Researcher: What is the target, and where does the binder sit on it?

Modeller: It is an Hpt domain-containing protein from Nisaea. The site is a largely helical face in its C-terminal half, with hydrophobic side chains down the middle and charged ones at the edges. The structures and outcomes here all come from computation, so experiments could tell a different story.

Researcher: The target sequence is: MSPAVLRRLEAVVNESRERFVVDLAGRLRTLRAAVQELIDGNMEQRDLLSLVFDESLQIKGMGGTIGYNVLSLIATTLNDFVTGRTKIGRIQFEILQLHIDAMYVVIADRITDNGGILEDQVLSGLRTAVRKFG

The starting design, a 66-residue minibinder, is: DDLFAALKAARKQAIDILRQIREVRRRLRKNPSEDDKERLKILLDQLTAAFETFSDLAQAAEEEEQ

Predicted complex (target, then binder):
């Protein structure tokens, strides 16, 4: 998409959101593929954690920009969880997978609000797990 | 390692409940119904319990590995 197209408003605003959703979904697929590569012995923990840090930061920013606030908050929690880590144990790896899986479910429905009680319960559960190990 | 297998199962269960909640929410956006509102309330309670189970199992598994 050229930068000139991005300066047009009105009828393309919704189209721009769909492009961001496609991009965010692609980032989540990349993360799930990288998780599988680690499981298969084809990726080092350090490289997975660096990728998760970079991608969760992008998802946090882009999700907030387009109004996917629950997605952005899950990504923030995941980003905080992996910040500064070059190793994790198998329990921390389950926590990481829970965040990635949750983000994948949340983006599939294209919800653009804060989500109320449901999303608060999801975030509370994820933050509790992170705090115990984080 | 029974605790670790249970931890993996708890993760998958929490995500499955989350998927069900998203489907019910999708239905409610198109066609509000009292049956789906009640179903959503039940699923929200189940999701809370699933996250608590996951967190408890994660803590128990960590203590066993020490």
């Amino acid at each position: 998409m050229s930068p000139a197209v991005l300066r047009r408003l009105e009828a393309v605003v919704n189209e721009s959101r769909e492009r961001f959703v496609v991009d965010l979904a692609g980032r989540l697929r990349t993360l799930r593929a990288a998780v599988q590569e680690l499981i298969d012995g084809n990726m080092e923990q350090r490289d997975l954690l660096s990728l998760v840090f970079d991608e969760s930061l992008q998802i946090k920013g882009m999700g907030g920009t387009i109004g996917y606030n629950v997605l952005s908050l899950i990504a923030t929690t995941l980003n905080d969880f992996v910040t500064g880590r070059t190793k994790i144990g198998r329990i921390q790896f389950e926590i990481l997978q829970l965040h990635i899986d949750a983000m994948y479910v949340v983006i599939a429905d294209r919800i653009t609000d804060n989500g109320g009680i449901l999303e608060d319960q999801v975030l509370s559960g994820l933050r509790t797990a992170v705090r115990k190990f984080g | 390692d029974d605790l670790f297998a249970a931890l993996k199962a708890a993760r998958k269960q929490a995500i499955d409940i989350l998927r069900q909640i998203r489907e019910v929410r999708r239905r409610l956006r198109k066609n509000p119904s009292e049956d789906d509102k009640e179903r959503l309330k039940i699923l929200l309670d189940q999701l809370t319990a699933a996250f608590e189970t996951f967190s408890d199992l994660a803590q128990a598994a960590e203590e066993e590995e020490q």

How do they meet?

Modeller: The binder lays two helices on the site. From the first, I15 and L18 cover the target's L98, A102 and V105, while R11 forms salt bridges with the target's E94 and D101. From the second, F51 and F54 pack around that same L98, and T48 hydrogen-bonds to the target's Q121.

Researcher: The first round is T48L/S55F, both in the binder's second helix. Does it weaken the interaction with the target?

Modeller: Yes, the predicted interaction is much weaker. L48 cannot make the threonine's hydrogen bond and hardly reaches the target's Q121. F55 settles against the target's G125, T128 and A129, which serine only grazed, but the binder's F51 loses contact with L98 and L126. With both mutations present, neither can be blamed yet.

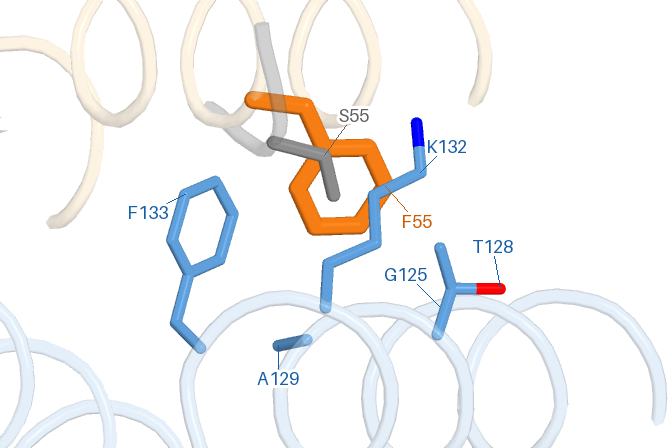
S55F near the target's G125, T128, A129 and K132, with the old side chain gray, the new one orange and target residues blue. These views use one predicted model apiece and draw its polar contacts as dashes; the text goes by what most predictions agree on, which may be fewer bonds.

Researcher: Does T48L alone make the starting design a weaker binder?

Modeller: Yes, far weaker in the prediction. The hydrogen bond to the target's Q121 again goes with little packing in exchange, and F51 again leaves the target's L126. The threonine hydroxyl may help seat the second helix in this design. T48L is enough for a large loss, so the effect of S55F stays open.

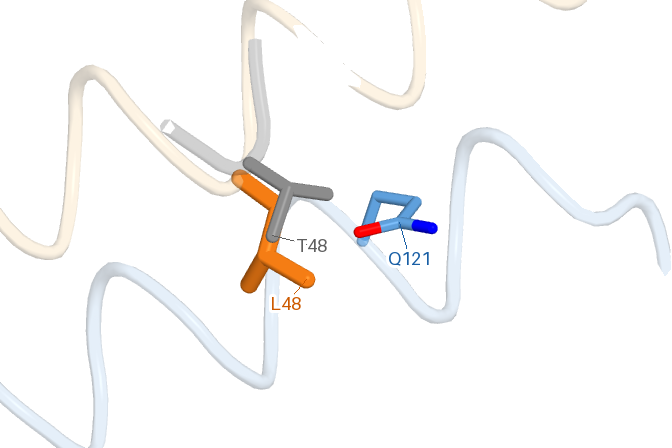
T48L beside the target's Q121.

Researcher: Would E65D, near the binder's C-terminus, strengthen its grip?

Modeller: No, predicted binding stays roughly where it was. Aspartate is one carbon shorter than glutamate but still forms the salt bridge with the target's R90, so either acid seems to serve. The starting design remains the best so far.

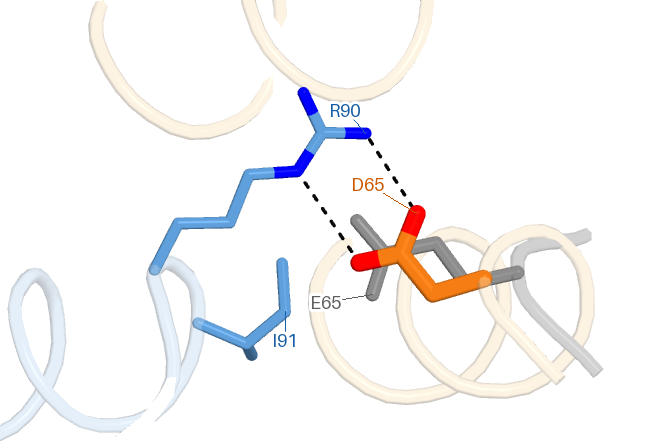
E65D with the target's R90 and I91.

Researcher: True or false: the L7I variant, changed in the first helix, binds less tightly than the best design so far.

Modeller: True, it is predicted to bind less tightly. Leucine packs against the target's I91 and E94, whereas isoleucine keeps only E94. The binder's F4 shifts from E94 to I91, and salt bridges to the target's R90 and D109 are lost. Isoleucine branches closer to the backbone, which may fit this spot less well despite the equal size.

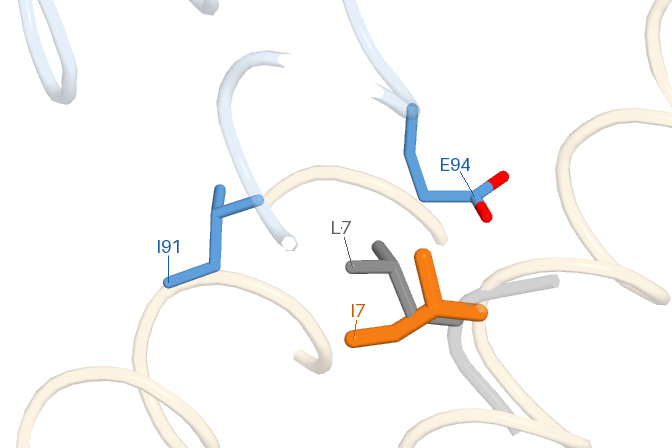
L7I with the target's I91 and E94.

Researcher: Does R19H, further along that helix, weaken the interaction?

Modeller: No, the modelled interaction is essentially unaffected. Histidine rests on the target's V105 as arginine did, which suggests that this contact needs neither a long side chain nor a full positive charge. The mutation is not kept.

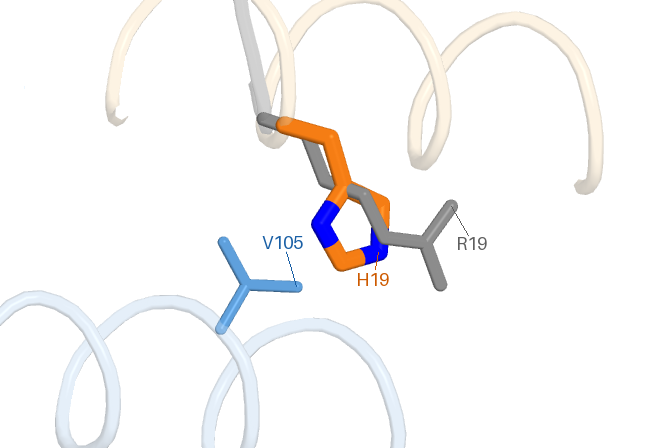
R19H beside the target's V105.

Researcher: Does R22G, one helical turn on, make this a weaker binder?

Modeller: No, it is predicted to be a stronger one, and it becomes the best design so far. Arginine packed against the target's D109, while glycine only brushes D109 and I111. The binder's R25 also loses its contacts with L118 and E119, and R29 its salt bridge with D109. These losses do not explain a gain, and glycine usually destabilizes a helix. Perhaps removing bulk lets the binder settle beside the target's loop.

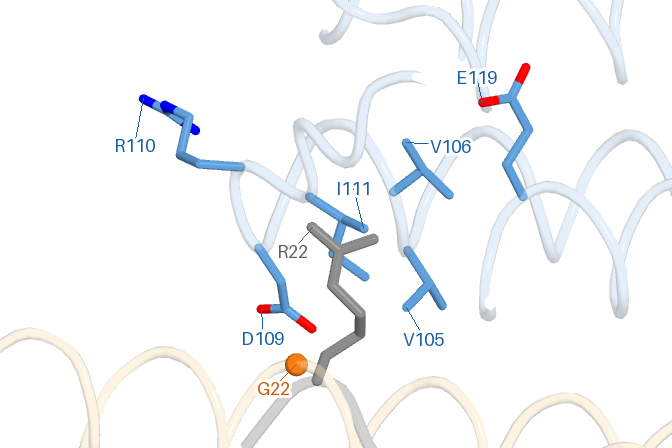
R22G among the target's V105, V106, D109, R110 and I111.

Researcher: With R22G carried forward, would F51Y/F54I in the second helix strengthen the grip?

Modeller: No, it greatly weakens the predicted grip. F51 lay across the target's L98, V122, G125 and L126; tyrosine keeps L98 and moves to A129. F54 covered E94, I95, L98 and A129; isoleucine meets L98 and F133. The binder's hydrogen bonds to Q121 disappear too. An added hydroxyl and a lost ring plausibly spoil the fit to this hydrophobic patch, though their effects cannot be separated.

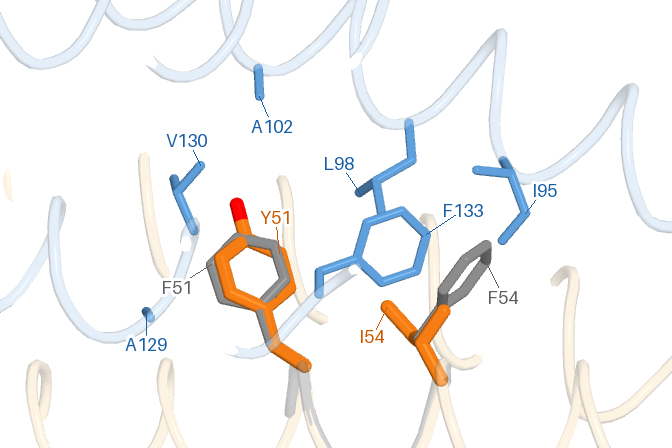
F51Y/F54I, with the old binder laid onto the new pose, near the target's I95, L98, A102, A129 and F133.

Researcher: True or false: R19H/S55N, one mutation in each helix, binds less tightly than the R22G design.

Modeller: False, the prediction is tighter binding, and both mutations are carried forward. H19 trades arginine's packing on the target's V105 for a hydrogen bond to D109. Where serine made only glancing contact, N55 hydrogen-bonds to the backbone of the target's G125 and packs on A129. Glycine leaves its backbone accessible, which suits a short amide. The binder's Q59 also reaches F133. R19H was neutral earlier, but that was without G22 or this hydrogen bond, so the credit belongs to the pair.

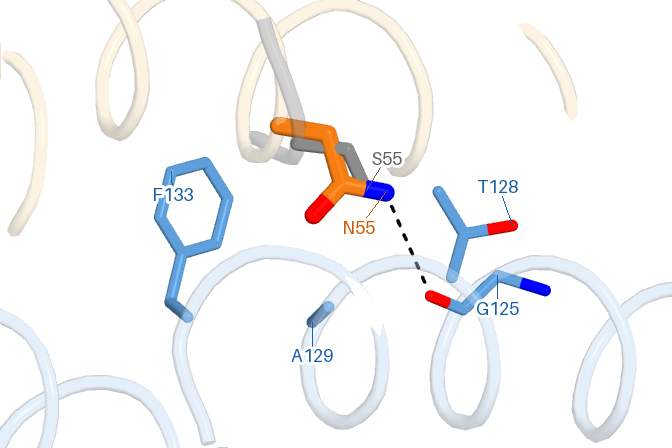
S55N with the target's G125, T128, A129 and F133.

Researcher: The next round puts T48L into this new design. Does it weaken the interaction?

Modeller: No, this time the computed interaction is essentially unchanged, and T48 stays. The hydrogen bond to the target's Q121 is lost again, but leucine now packs against that residue, while the binder's L44 gives up its own packing there. Possibly N55 steadies the helix enough to make the threonine dispensable. The cost of a mutation can depend on the rest of the design.

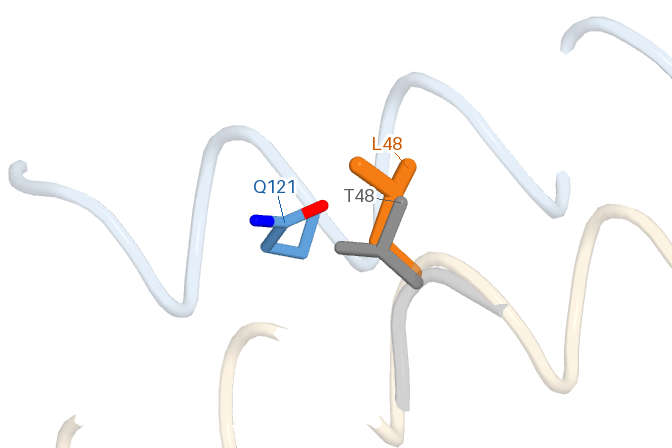
T48L and the target's Q121.

Researcher: Does I21R, in the first helix, make it a weaker binder?

Modeller: No, predicted binding is unchanged, and I21 stays. Arginine preserves isoleucine's packing on the target's L118 and adds a salt bridge with D113, while the binder's L44 loses a backbone hydrogen bond to Q121. An exposed salt bridge competes with water, which may be why it brings no net gain.

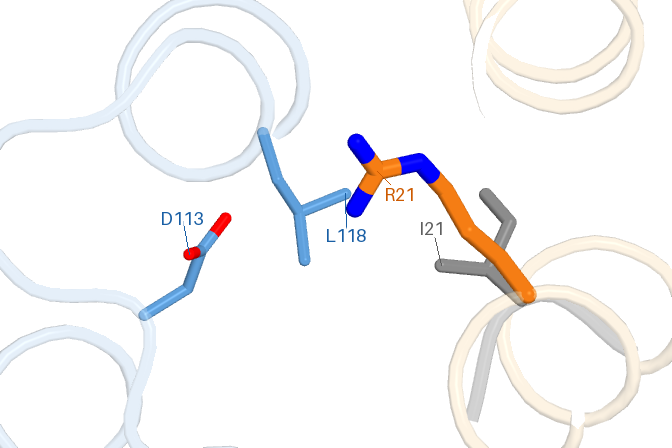
I21R with the target's D113 and L118.

Researcher: Would F4D/N55F, again one mutation per helix, strengthen the grip?

Modeller: No, the modelled grip weakens. F4 packed on the target's R90 and I91. Aspartate gives up I91 and forms a salt bridge with R90, while the binder's D1 loses its own. F55 spreads over the target's I95, L98, A129 and F133 but cannot make asparagine's hydrogen bond to G125. Either mutation could be responsible, and the wider hydrophobic contact does not rescue the pair.

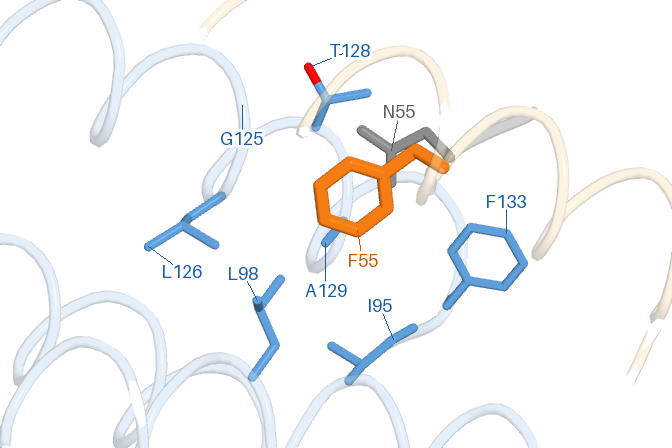
N55F among the target's I95, L98, G125, A129 and F133.

Researcher: True or false: the G22W variant binds less tightly than the best design so far.

Modeller: True, binding is predicted to be looser. Tryptophan packs on the target's I111 and L118, where glycine made almost no contact. However, the binder's L44 loses its packing on I117 and Q121, and F51 leaves L126. The large ring may prop the binder away from the target, which would fit glycine also doing better than arginine here.

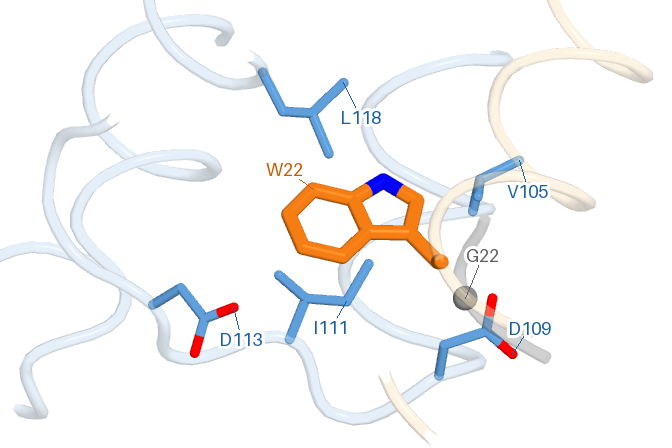
G22W near the target's D109, I111, D113 and L118.

Researcher: Does K8R/E65D, toward opposite ends of the binder, weaken the interaction?

Modeller: No, the predicted interaction is about the same, and neither is kept. In this design lysine only skims the target's E94, and arginine does likewise. E65 just grazes the target's I91, and D65 has no lasting contact. Both swaps preserve charge at the fringe of the interface, so there is probably little to disturb.

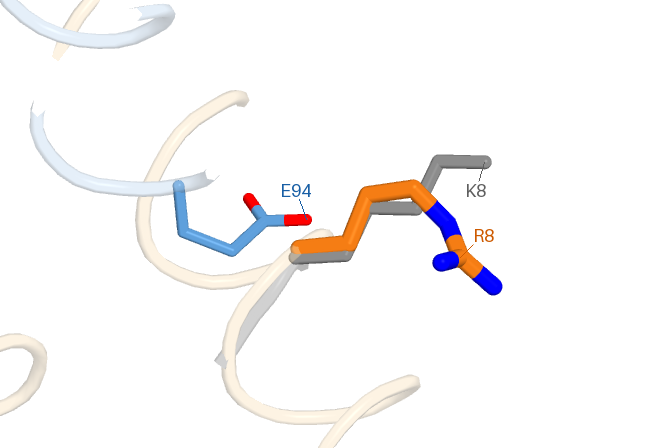
K8R beside the target's E94.

Researcher: Does E65D by itself make this design a weaker binder?

Modeller: No, computed binding is unchanged. Only the faint contact with the target's I91 goes. The salt bridge from this position to R90 was already lost when R19H/S55N came in, so the position seems to contribute little.

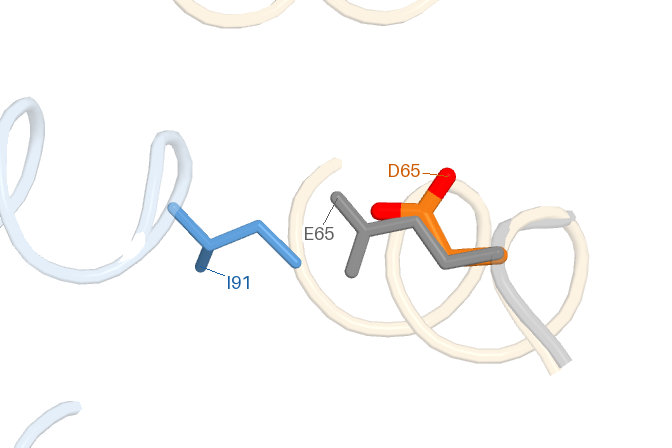
E65D near the target's I91.

Researcher: Would A60K, in the second helix, strengthen the grip?

Modeller: No, binding is expected to stay roughly where it was. Neither alanine nor lysine makes a persistent contact with the target, so the added charge apparently has no partner there.

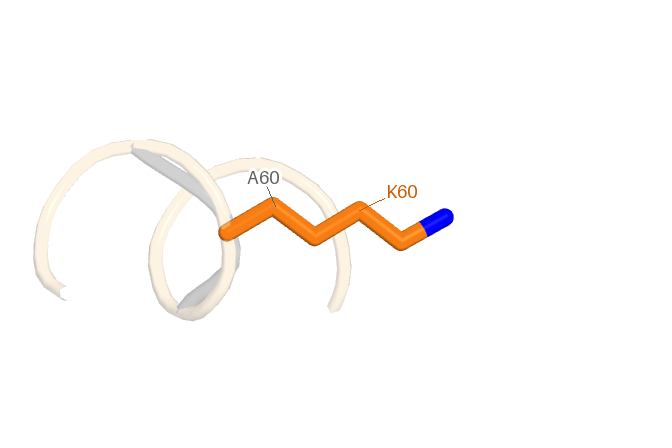
A60K, with no target residue close enough to be drawn.

Researcher: True or false: the F4Y variant binds less tightly than the best design so far.

Modeller: False, predicted binding is roughly equal, and F4 stays. Tyrosine still packs on the target's R90 but loses I91. This edge of the site probably has room for a hydroxyl.

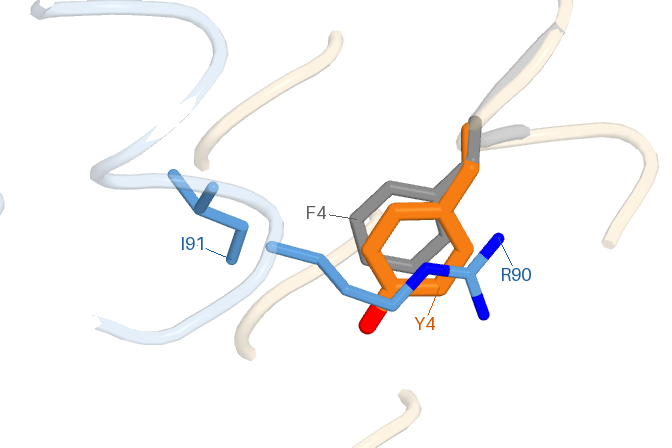
F4Y with the target's R90 and I91.

Researcher: Which design is best overall?

Modeller: The one carrying R19H/R22G/S55N, which has a confidently modelled interface and is predicted to bind better than the start. Its sequence is: DDLFAALKAARKQAIDILHQIGEVRRRLRKNPSEDDKERLKILLDQLTAAFETFNDLAQAAEEEEQ

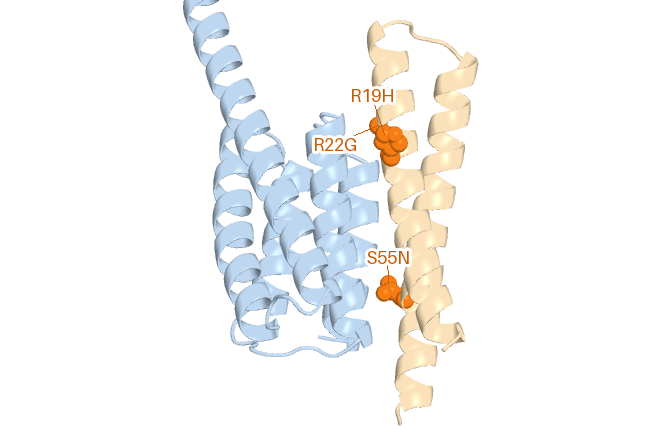
The final complex, with the target pale blue, the binder pale orange and the side chains that differ from the start as orange spheres.

Researcher: What does this target want from a binder?

Modeller: The predictions favor hydrophobic cover around the target's L98, with the binder's F51 and F54 kept as a pair and leucine rather than isoleucine at position 7. The binder's I15, L18 and L44 add nonpolar packing, and R11 pairs with the target's E94 and D101, though these were never varied.

Around that core, the predictions favor glycine at binder position 22, together with H19 and N55 as hydrogen-bond partners for the target's D109 and G125 backbone. Threonine is the safer choice at 48, facing the target's Q121, since leucine is very costly in one setting and neutral in another. Positions 8, 60 and 65 tolerate the swaps tried, as do 4 with tyrosine and 21 with arginine.

The changes to avoid are bulk at 22, F51Y/F54I, and phenylalanine at 55 in either combination tried. Extra contacts at one position are a poor guide to predicted binding when the rest of the interface loosens.